# Interface changes in a minibinder designed against a bacterial DUF2267 protein

The starting design was a helical minibinder of 63 residues, modelled with its second and third helices lying against a largely helical surface of a bacterial DUF2267 domain-containing protein. All structures and outcomes reported here are a model's predictions, plausible but untested by experiment.

Target sequence: MNFEKYVANGNLFLKELAEELGVPGDKDRAGRILRAVLHALRRRLTPEEFLDLLAQLPMCIKAIAVDGWRITESPDKSIKHVEDLIHAVMEEDRRTAARDLGNEQHAKEAIKAVIRVIKRHVSDGEIKDVEAELPKQLREFIEEA

Starting design: MDLGEAAARAVENPGTLDELRRLIRRILRAYYRARSPEERAFYHRLIILVTLWGTEGARQREQ

Modelled complex:
């Protein structure tokens, strides 16, 4: 067990995401956005699939993803269209959504950035499994990110 | 009913990610069937424990 490795890998993930979001060096903002996106995806995916996705992510990212999870509330199938996902993400970042995410279009681009970073860290097979649970608009959104 | 022992063993000496995925699914089934809030909380903790420590240990060994 090497806590320094977990911290270093978590910080590298946040640095990569901050760069992808266009805010290099702002790991706090990247972390808030990451948490909001992970928690919105957690709401939409079955617990089984979300846990499979987490298994391929760094330790500190897994910890952010599972924090405060009420498993019986997943999957929330009312999240069907891209705007539903955007609203769920903004709700998860409610205190700072205007600052972190701006309007819906900026939030959409931020969510795409998070998805791109996740896709670089997990297998194509796992991404396809996530897409298979999603309605067409969300599946295409994940694919095109 | 040995899910607590299975989770502890998986954290201490994890197998493959596929084996851990199957264990997590067994614990999830027990979680859904739990008869009391206490039993549900116990299985919830096992899911988190295996997901954080079990899968991280397995991920490192496959590198």
């Amino acid at each position: 067990m090497n806590f320094e490795k977990y911290v270093a890998n978590g910080n590298l993930f946040l640095k990569e995401l901050a760069e992808e979001l266009g805010v290099p060096g702002d790991k706090d903002r990247a972390g808030r956005i990451l948490r909001a996106v992970l928690h919105a995806l957690r709401r939409r995916l079955t617990p089984e699939e979300f846990l499979d996705l987490l298994a391929q992510l760094p330790m500190c990212i897994k910890a952010i993803a599972v924090d405060g999870w009420r498993i019986t509330e997943s999957p929330d199938k009312s999240i069907k269209h891209v705007e539903d996902l955007i609203h769920a993400v903004m709700e998860e970042d409610r205190r700072t959504a205007a600052r972190d995410l701006g309007n819906e279009q900026h939030a959409k681009e931020a969510i795409k950035a998070v998805i791109r970073v996740i896709k670089r860290h997990v297998s194509d097979g796992e991404i396809k499994d996530v897409e298979a649970e999603l309605p067409k608009q969300l599946r295409e959104f994940i694919e095109e990110a | 009913m040995d899910l607590g022992e299975a989770a502890a063993r998986a954290v201490e000496n994890p197998g493959t990610l596929d084996e851990l995925r199957r264990l997590i699914r067994r614990i999830l089934r027990a979680y859904y069937r739990a008869r009391s809030p206490e039993e549900r909380a116990f299985y919830h903790r096992l899911i988190i424990l295996v997901t954080l420590w079990g899968t991280e240990g397995a991920r490192q060994r496959e590198q």

On binder helix 2, R21 and R25 met the target's acidic D52, I24 and L28 lay against target L51, and Y31 reached target I71 and T72. Helix 3 placed H44, I47, I48 and T51 along a hydrophobic surface formed by target L51, L54, V66 and I71. Further along, binder L52, W53 and E56 surrounded target M59, with E56 also forming a salt bridge to target K62. This design was the first lead, and all changes below are to the binder.

## 1. L28→K + H44→W + Q60→Y

L28 had rested on target P47, E48 and L51, H44 had touched I71, and Q60 had grazed K5 and Y6. The variant scored far below the starting design and could not be placed reliably on the target. A charge beside target L51 or added bulk at the other two positions may have been responsible.

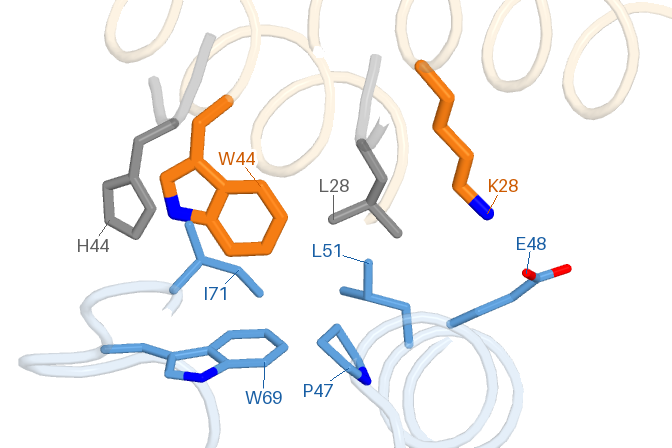
H44→W and L28→K near target P47, E48, L51, W69 and I71, with old side chains in gray, new ones in orange and target residues in blue. Throughout, dashed lines are the polar contacts of just the one model drawn; the discussion ignores those that don't recur across predictions.

## 2. Y31→F + W53→F

Y31 had contacted target I71 and T72, while W53 had lain against target M1, Y6 and M59. Together the changes were predicted to stabilize the complex, and the variant became the current lead. F31 kept both partners, and F53 kept M1 and M59 but lost Y6. Phenylalanine probably supplied enough hydrophobic surface without a polar group to accommodate, although neither change could be credited alone.

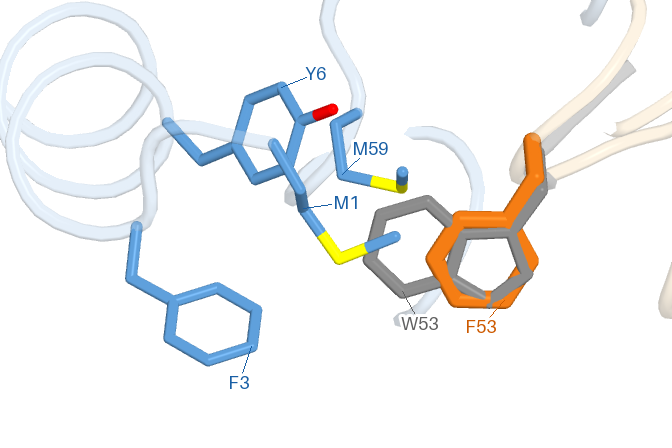
W53→F beside target M1, F3, Y6 and M59.

## 3. L28→M + R59→Q

L28 had touched target P47, E48 and L51. R59 had contacted target Q56 and L57 and hydrogen-bonded to the L57 backbone, close to the like charge of K62. The pair was predicted to destabilize the complex greatly and was dropped.

Q59 formed hydrogen bonds to target K62 and the A55 backbone, and binder I47 gained contact with I71. However, binder M28 and I24 both lacked the earlier contact with target L51, and binder L52 lost A63. The lost packing may have outweighed any relief of charge repulsion.

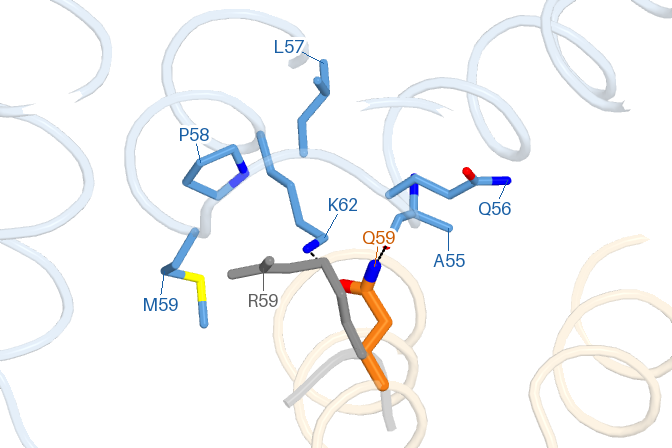
R59→Q among target A55, Q56, L57 and K62.

## 4. A6→E + R21→Q + Y32→H

A6, on helix 1, had made no lasting target contact, R21 had leaned on target D52, and Y32 had skimmed P47, E48 and I71. This combination scored below the current lead and was not kept. Q21 touched target A55 and hydrogen-bonded to the D52 backbone, while H32 bonded to E48. These added contacts did not explain the decline.

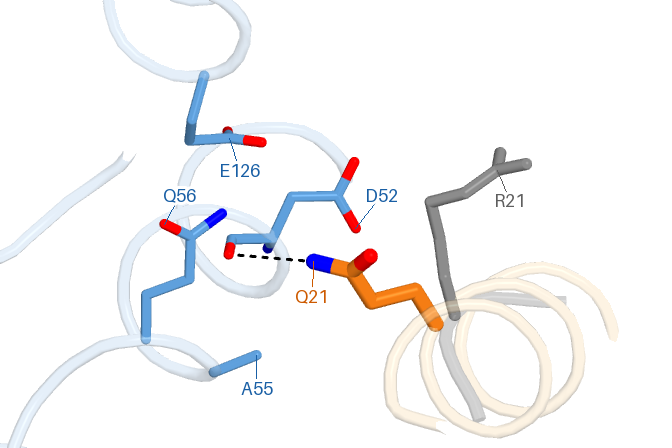
R21→Q near target D52, A55, Q56 and E126.

## 5. L52→W + T55→F

On helix 3, L52 had nestled among target M59, K62 and A63, and T55 had faced A55. The substitutions were predicted to destabilize the complex severely, leaving the lead unchanged. No dependable binding arrangement emerged. The helix probably lay too close to the target here to admit one or both aromatic rings.

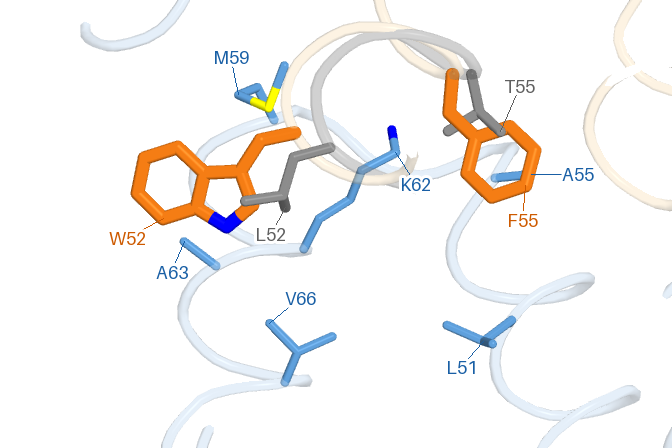
L52→W and T55→F with target A55, M59, K62 and A63.

## 6. R21→D + I48→R + Q60→I

R21 had contacted target D52, I48 had covered V66, and Q60 had only just reached K5 and Y6. The variant fell far below the current lead and was discarded, its position on the target unresolved. Likely liabilities were an aspartate facing the acidic D52 and a charged arginine replacing a hydrophobic contact.

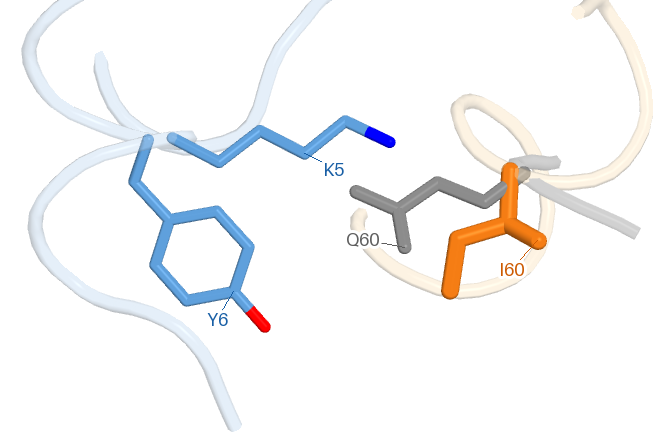
Q60→I beside target K5 and Y6, with the variant superimposed on the earlier design's pose.

## 7. R21→Q + R40→K + Q60→L

R21 had rested on target D52, R40 on helix 3 had lacked a steady partner, and Q60 had brushed target K5 and Y6. This variant scored above the current lead, and all three changes were carried forward.

Q21 stayed on D52, K40 remained unengaged, and L60 settled against K5. Elsewhere, binder L17 gained target A55, T55 hydrogen-bonded to target K62, and E56 reached target P58. Leucine against the aliphatic part of K5 may have helped seat the end of helix 3, but its contribution was not isolated.

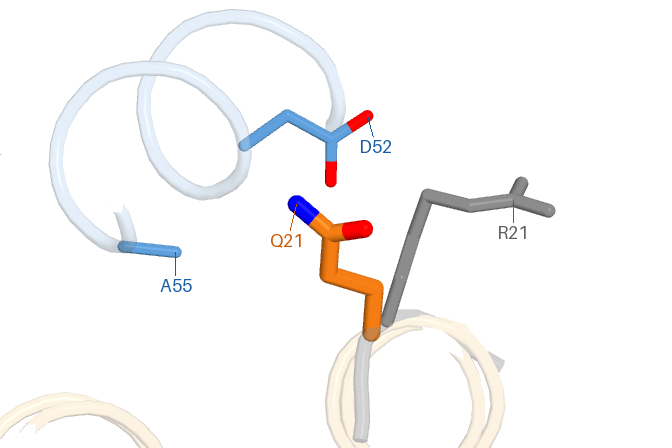
R21→Q beside target D52 and A55.

## 8. R25→G + L28→E + L52→N

R25 had touched target E48 and formed a salt bridge with D52, L28 had contacted P47 and E48, and L52 had met M59, K62 and A63. A large destabilization was predicted, with no credible docked structure, and the lead stood. Each change carried a plausible cost: glycine removed a salt bridge and favors helices poorly, glutamate faced an acidic residue, and asparagine put a polar amide in a mostly hydrophobic site.

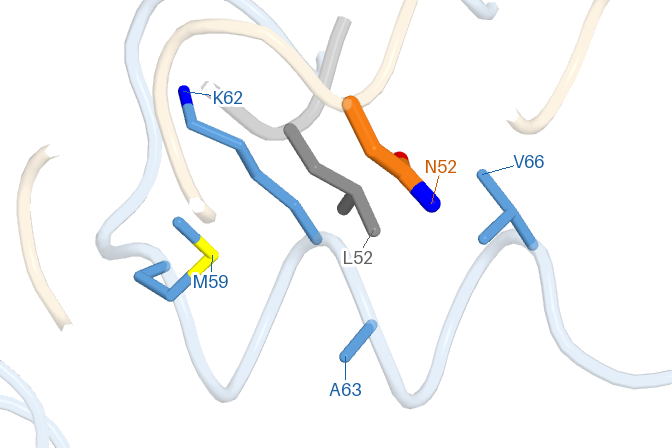
L52→N near target M59, K62, A63 and V66, with the variant overlaid on the earlier design's pose.

## 9. Q21→R + L52→K

Q21 had touched target D52, and L52 had lain among target M59, K62 and A63. The variant scored below the current lead and was set aside. R21 still contacted D52, whereas K52 kept M59 and A63 but lost K62. Binder L17 also lost target A55. Repulsion between the two lysines was a plausible cause, though restoring arginine at position 21 may have contributed.

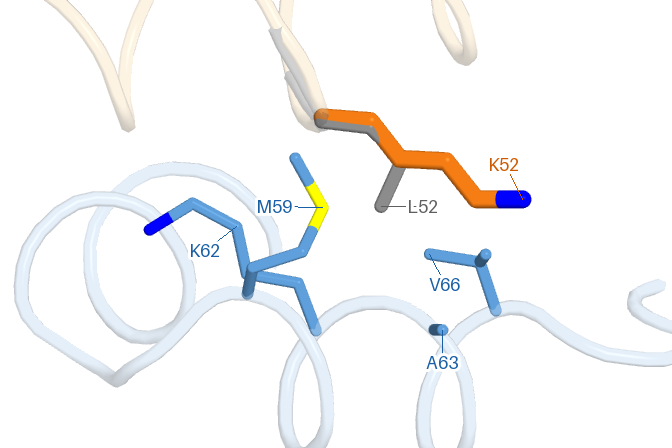
L52→K among target M59, K62, A63 and V66.

## 10. L17→F + L28→D + L52→F

L17 had contacted target A55, L28 had covered P47 and E48, and L52 had adjoined M59, K62 and A63. Replacing these leucines was predicted to destabilize the complex sharply, so all three were retained. The model found no convincing placement. The rings may have crowded the interface, and aspartate may have been repelled by target E48.

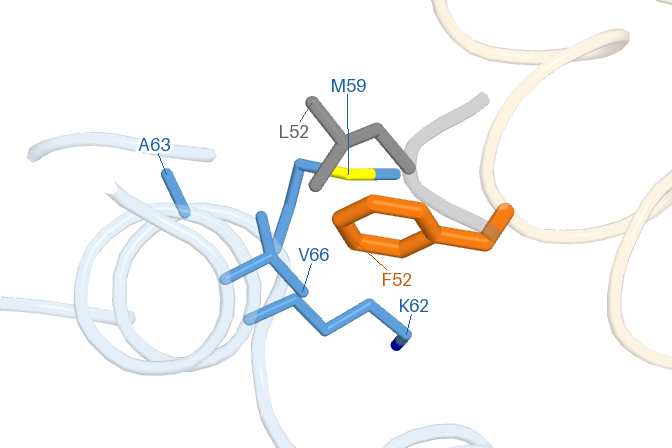
L52→F beside target M59, K62, A63 and V66.

## 11. M1→D

The binder's own M1, in the N-terminal loop, had made no persistent target contact. The variant scored about level with the current lead and was not adopted. D1 found no partner either, consistent with a position outside the interface.

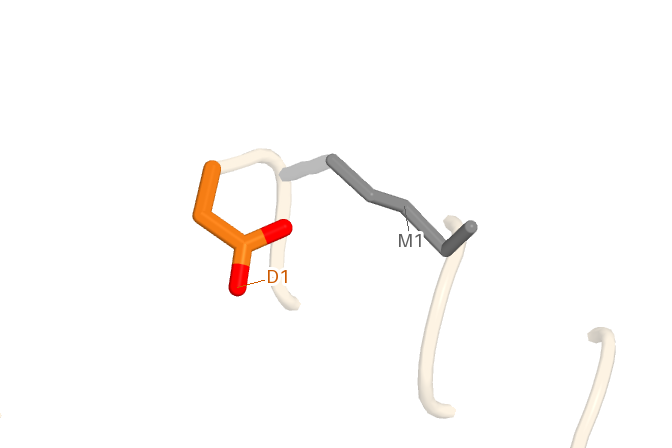
M1→D in the binder, with no target residue near enough to draw.

## 12. E56→I

E56 had contacted target Y6, P58, M59 and K62, with a hydrogen bond to the M59 backbone and a salt bridge to K62. This single change scored far below the current lead and was rejected. No reliable complex was obtained. Isoleucine can form neither polar interaction, which suggested that the carboxylate anchored this part of helix 3.

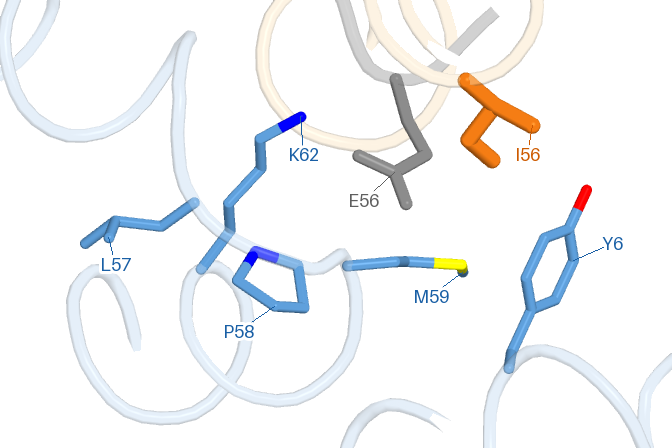
E56→I among target Y6, L57, P58, M59 and K62.

## 13. L20→M

L20, on helix 2, had made no sustained contact with the target. Methionine was predicted to stabilize the complex, and this variant became the current lead. M20 also lacked a steady target partner, so the contacts did not explain the gain. An indirect effect on the packing of the binder's helices was possible.

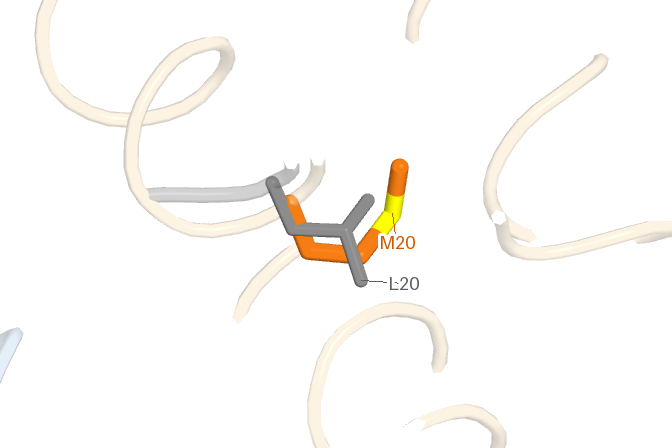
L20→M, with no target residue close enough to be shown.

## 14. Y32→M + I47→M

Y32 had grazed target P47 and E48, and I47 had rested on target L51. The double change scored below the current lead and was not retained. M32 only skimmed P47 and I71, while M47 kept L51 and added I71. The extra contact thus brought no net benefit, perhaps because flexible methionines are more costly to hold in place.

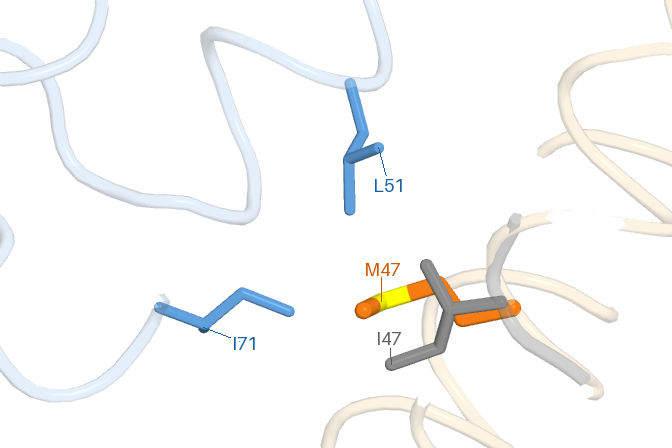
I47→M beside target L51 and I71.

## 15. Y32→F

Y32 had sat at the interface edge, in faint contact with target P47 and E48. Predicted stability was essentially unchanged, and the lead kept its tyrosine. F32 lay more fully against P47, and the hydroxyl appeared to matter little.

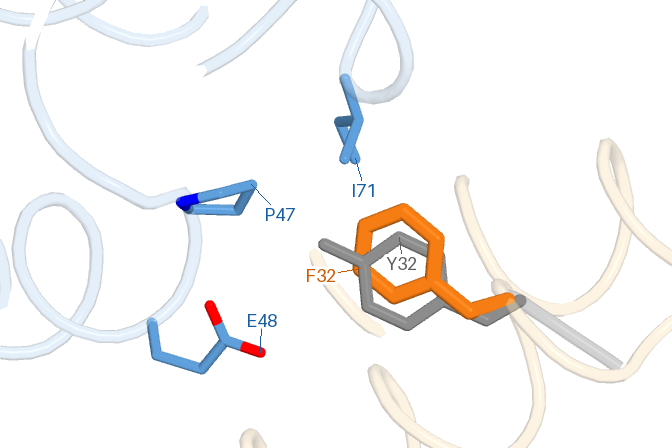
Y32→F near target P47, E48 and I71.

## 16. L60→Y

L60 had lain against target K5 and Y6. Tyrosine was predicted to destabilize the complex strongly and was not carried forward. Y60 kept both contacts and added a hydrogen bond to target N9. However, binder T55 lost its hydrogen bond to target K62, and E56 lost its packing against P58 and K62. The larger ring probably shifted the end of helix 3 at the expense of more valuable interactions.

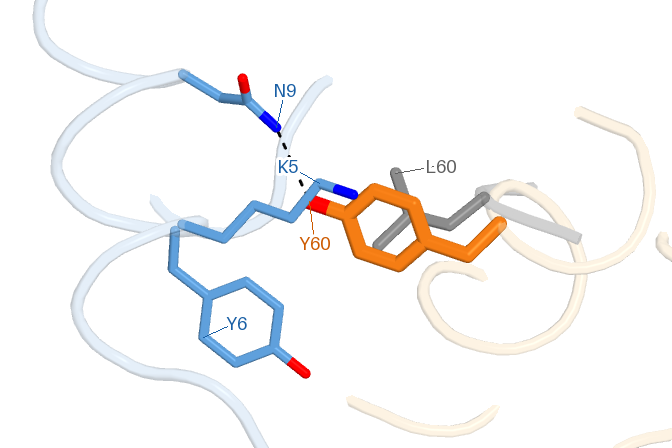
L60→Y with target K5, Y6 and N9.

## 17. F31→Q + R59→Y

F31 had covered target I71 and T72, while R59 had contacted Q56 and L57 and bonded to the L57 backbone. The variant scored far below the current lead, which stayed in place. Its binding geometry remained uncertain. Loss of aromatic packing on I71, loss of the arginine's backbone hydrogen bond, or both could have accounted for the result.

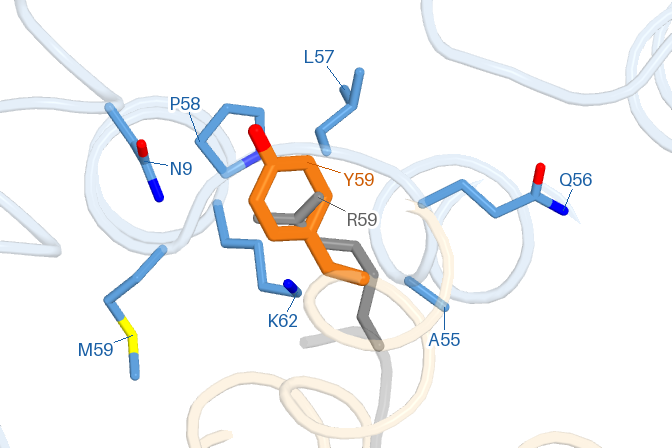
R59→Y near target Q56, L57, P58 and K62.

## 18. Q21→L + R25→H

In the current lead, Q21 had touched target A55 and hydrogen-bonded to the side chain and backbone of D52. R25 had contacted target E48 and formed salt bridges with E49 and D52. The variant scored on a par with the lead and did not replace it.

L21 lay against D52 and A55, H25 hydrogen-bonded to D52, and binder L17 lost A55. The new contacts may have offset the lost ones, or the salt bridges may have contributed little.

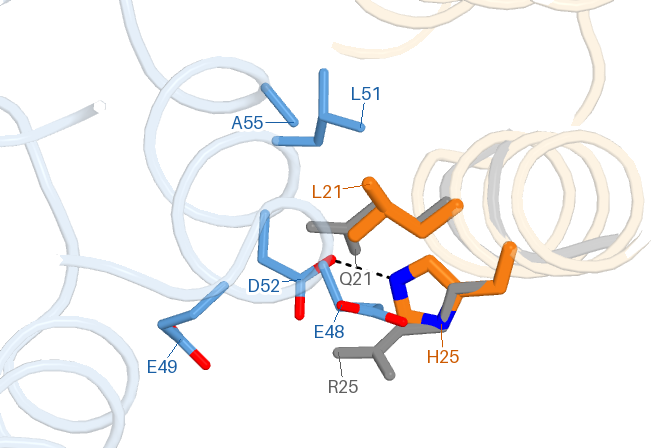
Q21→L and R25→H beside target E48, E49, D52 and A55.

## The final design and what the target favors

The best design was variant 13, which carried L20→M + R21→Q + Y31→F + R40→K + W53→F + Q60→L. It scored far above the starting design, and its interface was predicted with confidence.

Final design: MDLGEAAARAVENPGTLDEMQRLIRRILRAFYRARSPEEKAFYHRLIILVTLFGTEGARLREQ

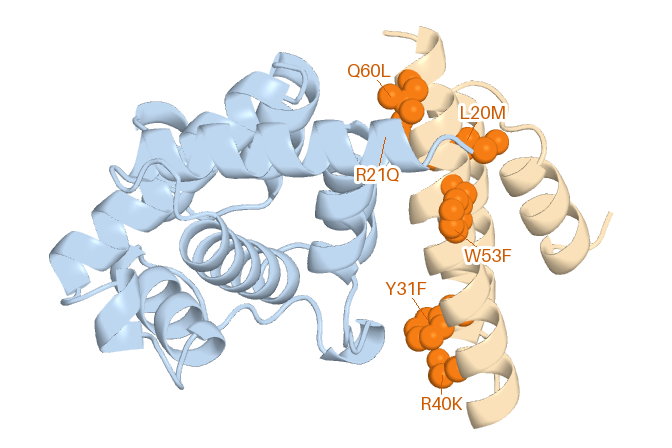
The whole final complex, with the target in pale blue, the binder in pale orange and side chains that differ from the start as orange spheres.

The predictions favored a closely fitted hydrophobic face with a polar anchor. The clearest requirements, each supported by a single change, were glutamate at binder position 56, engaging target K62 and the M59 backbone, and leucine in preference to tyrosine at position 60, against K5 and Y6. Binder T55 and R59 added hydrogen bonds nearby. Binder I24, I47 and T51 covered target L51, and methionine was preferred to leucine at position 20 despite making no steady contact.

Evidence from combined changes was less specific, but favored leucine at binder positions 28 and 52, isoleucine at 48 against target V66, and phenylalanine at 31 and 53 against target I71 and M59, respectively. Binder positions 21 and 25 tolerated a joint change to leucine and histidine, and position 32 accepted phenylalanine. The predictions argued against acidic residues facing target E48 and D52, charged or polar replacements in the hydrophobic face, and aromatic bulk at binder positions 52, 55, 59 and 60. New hydrogen bonds were not favored where they came at the cost of existing packing.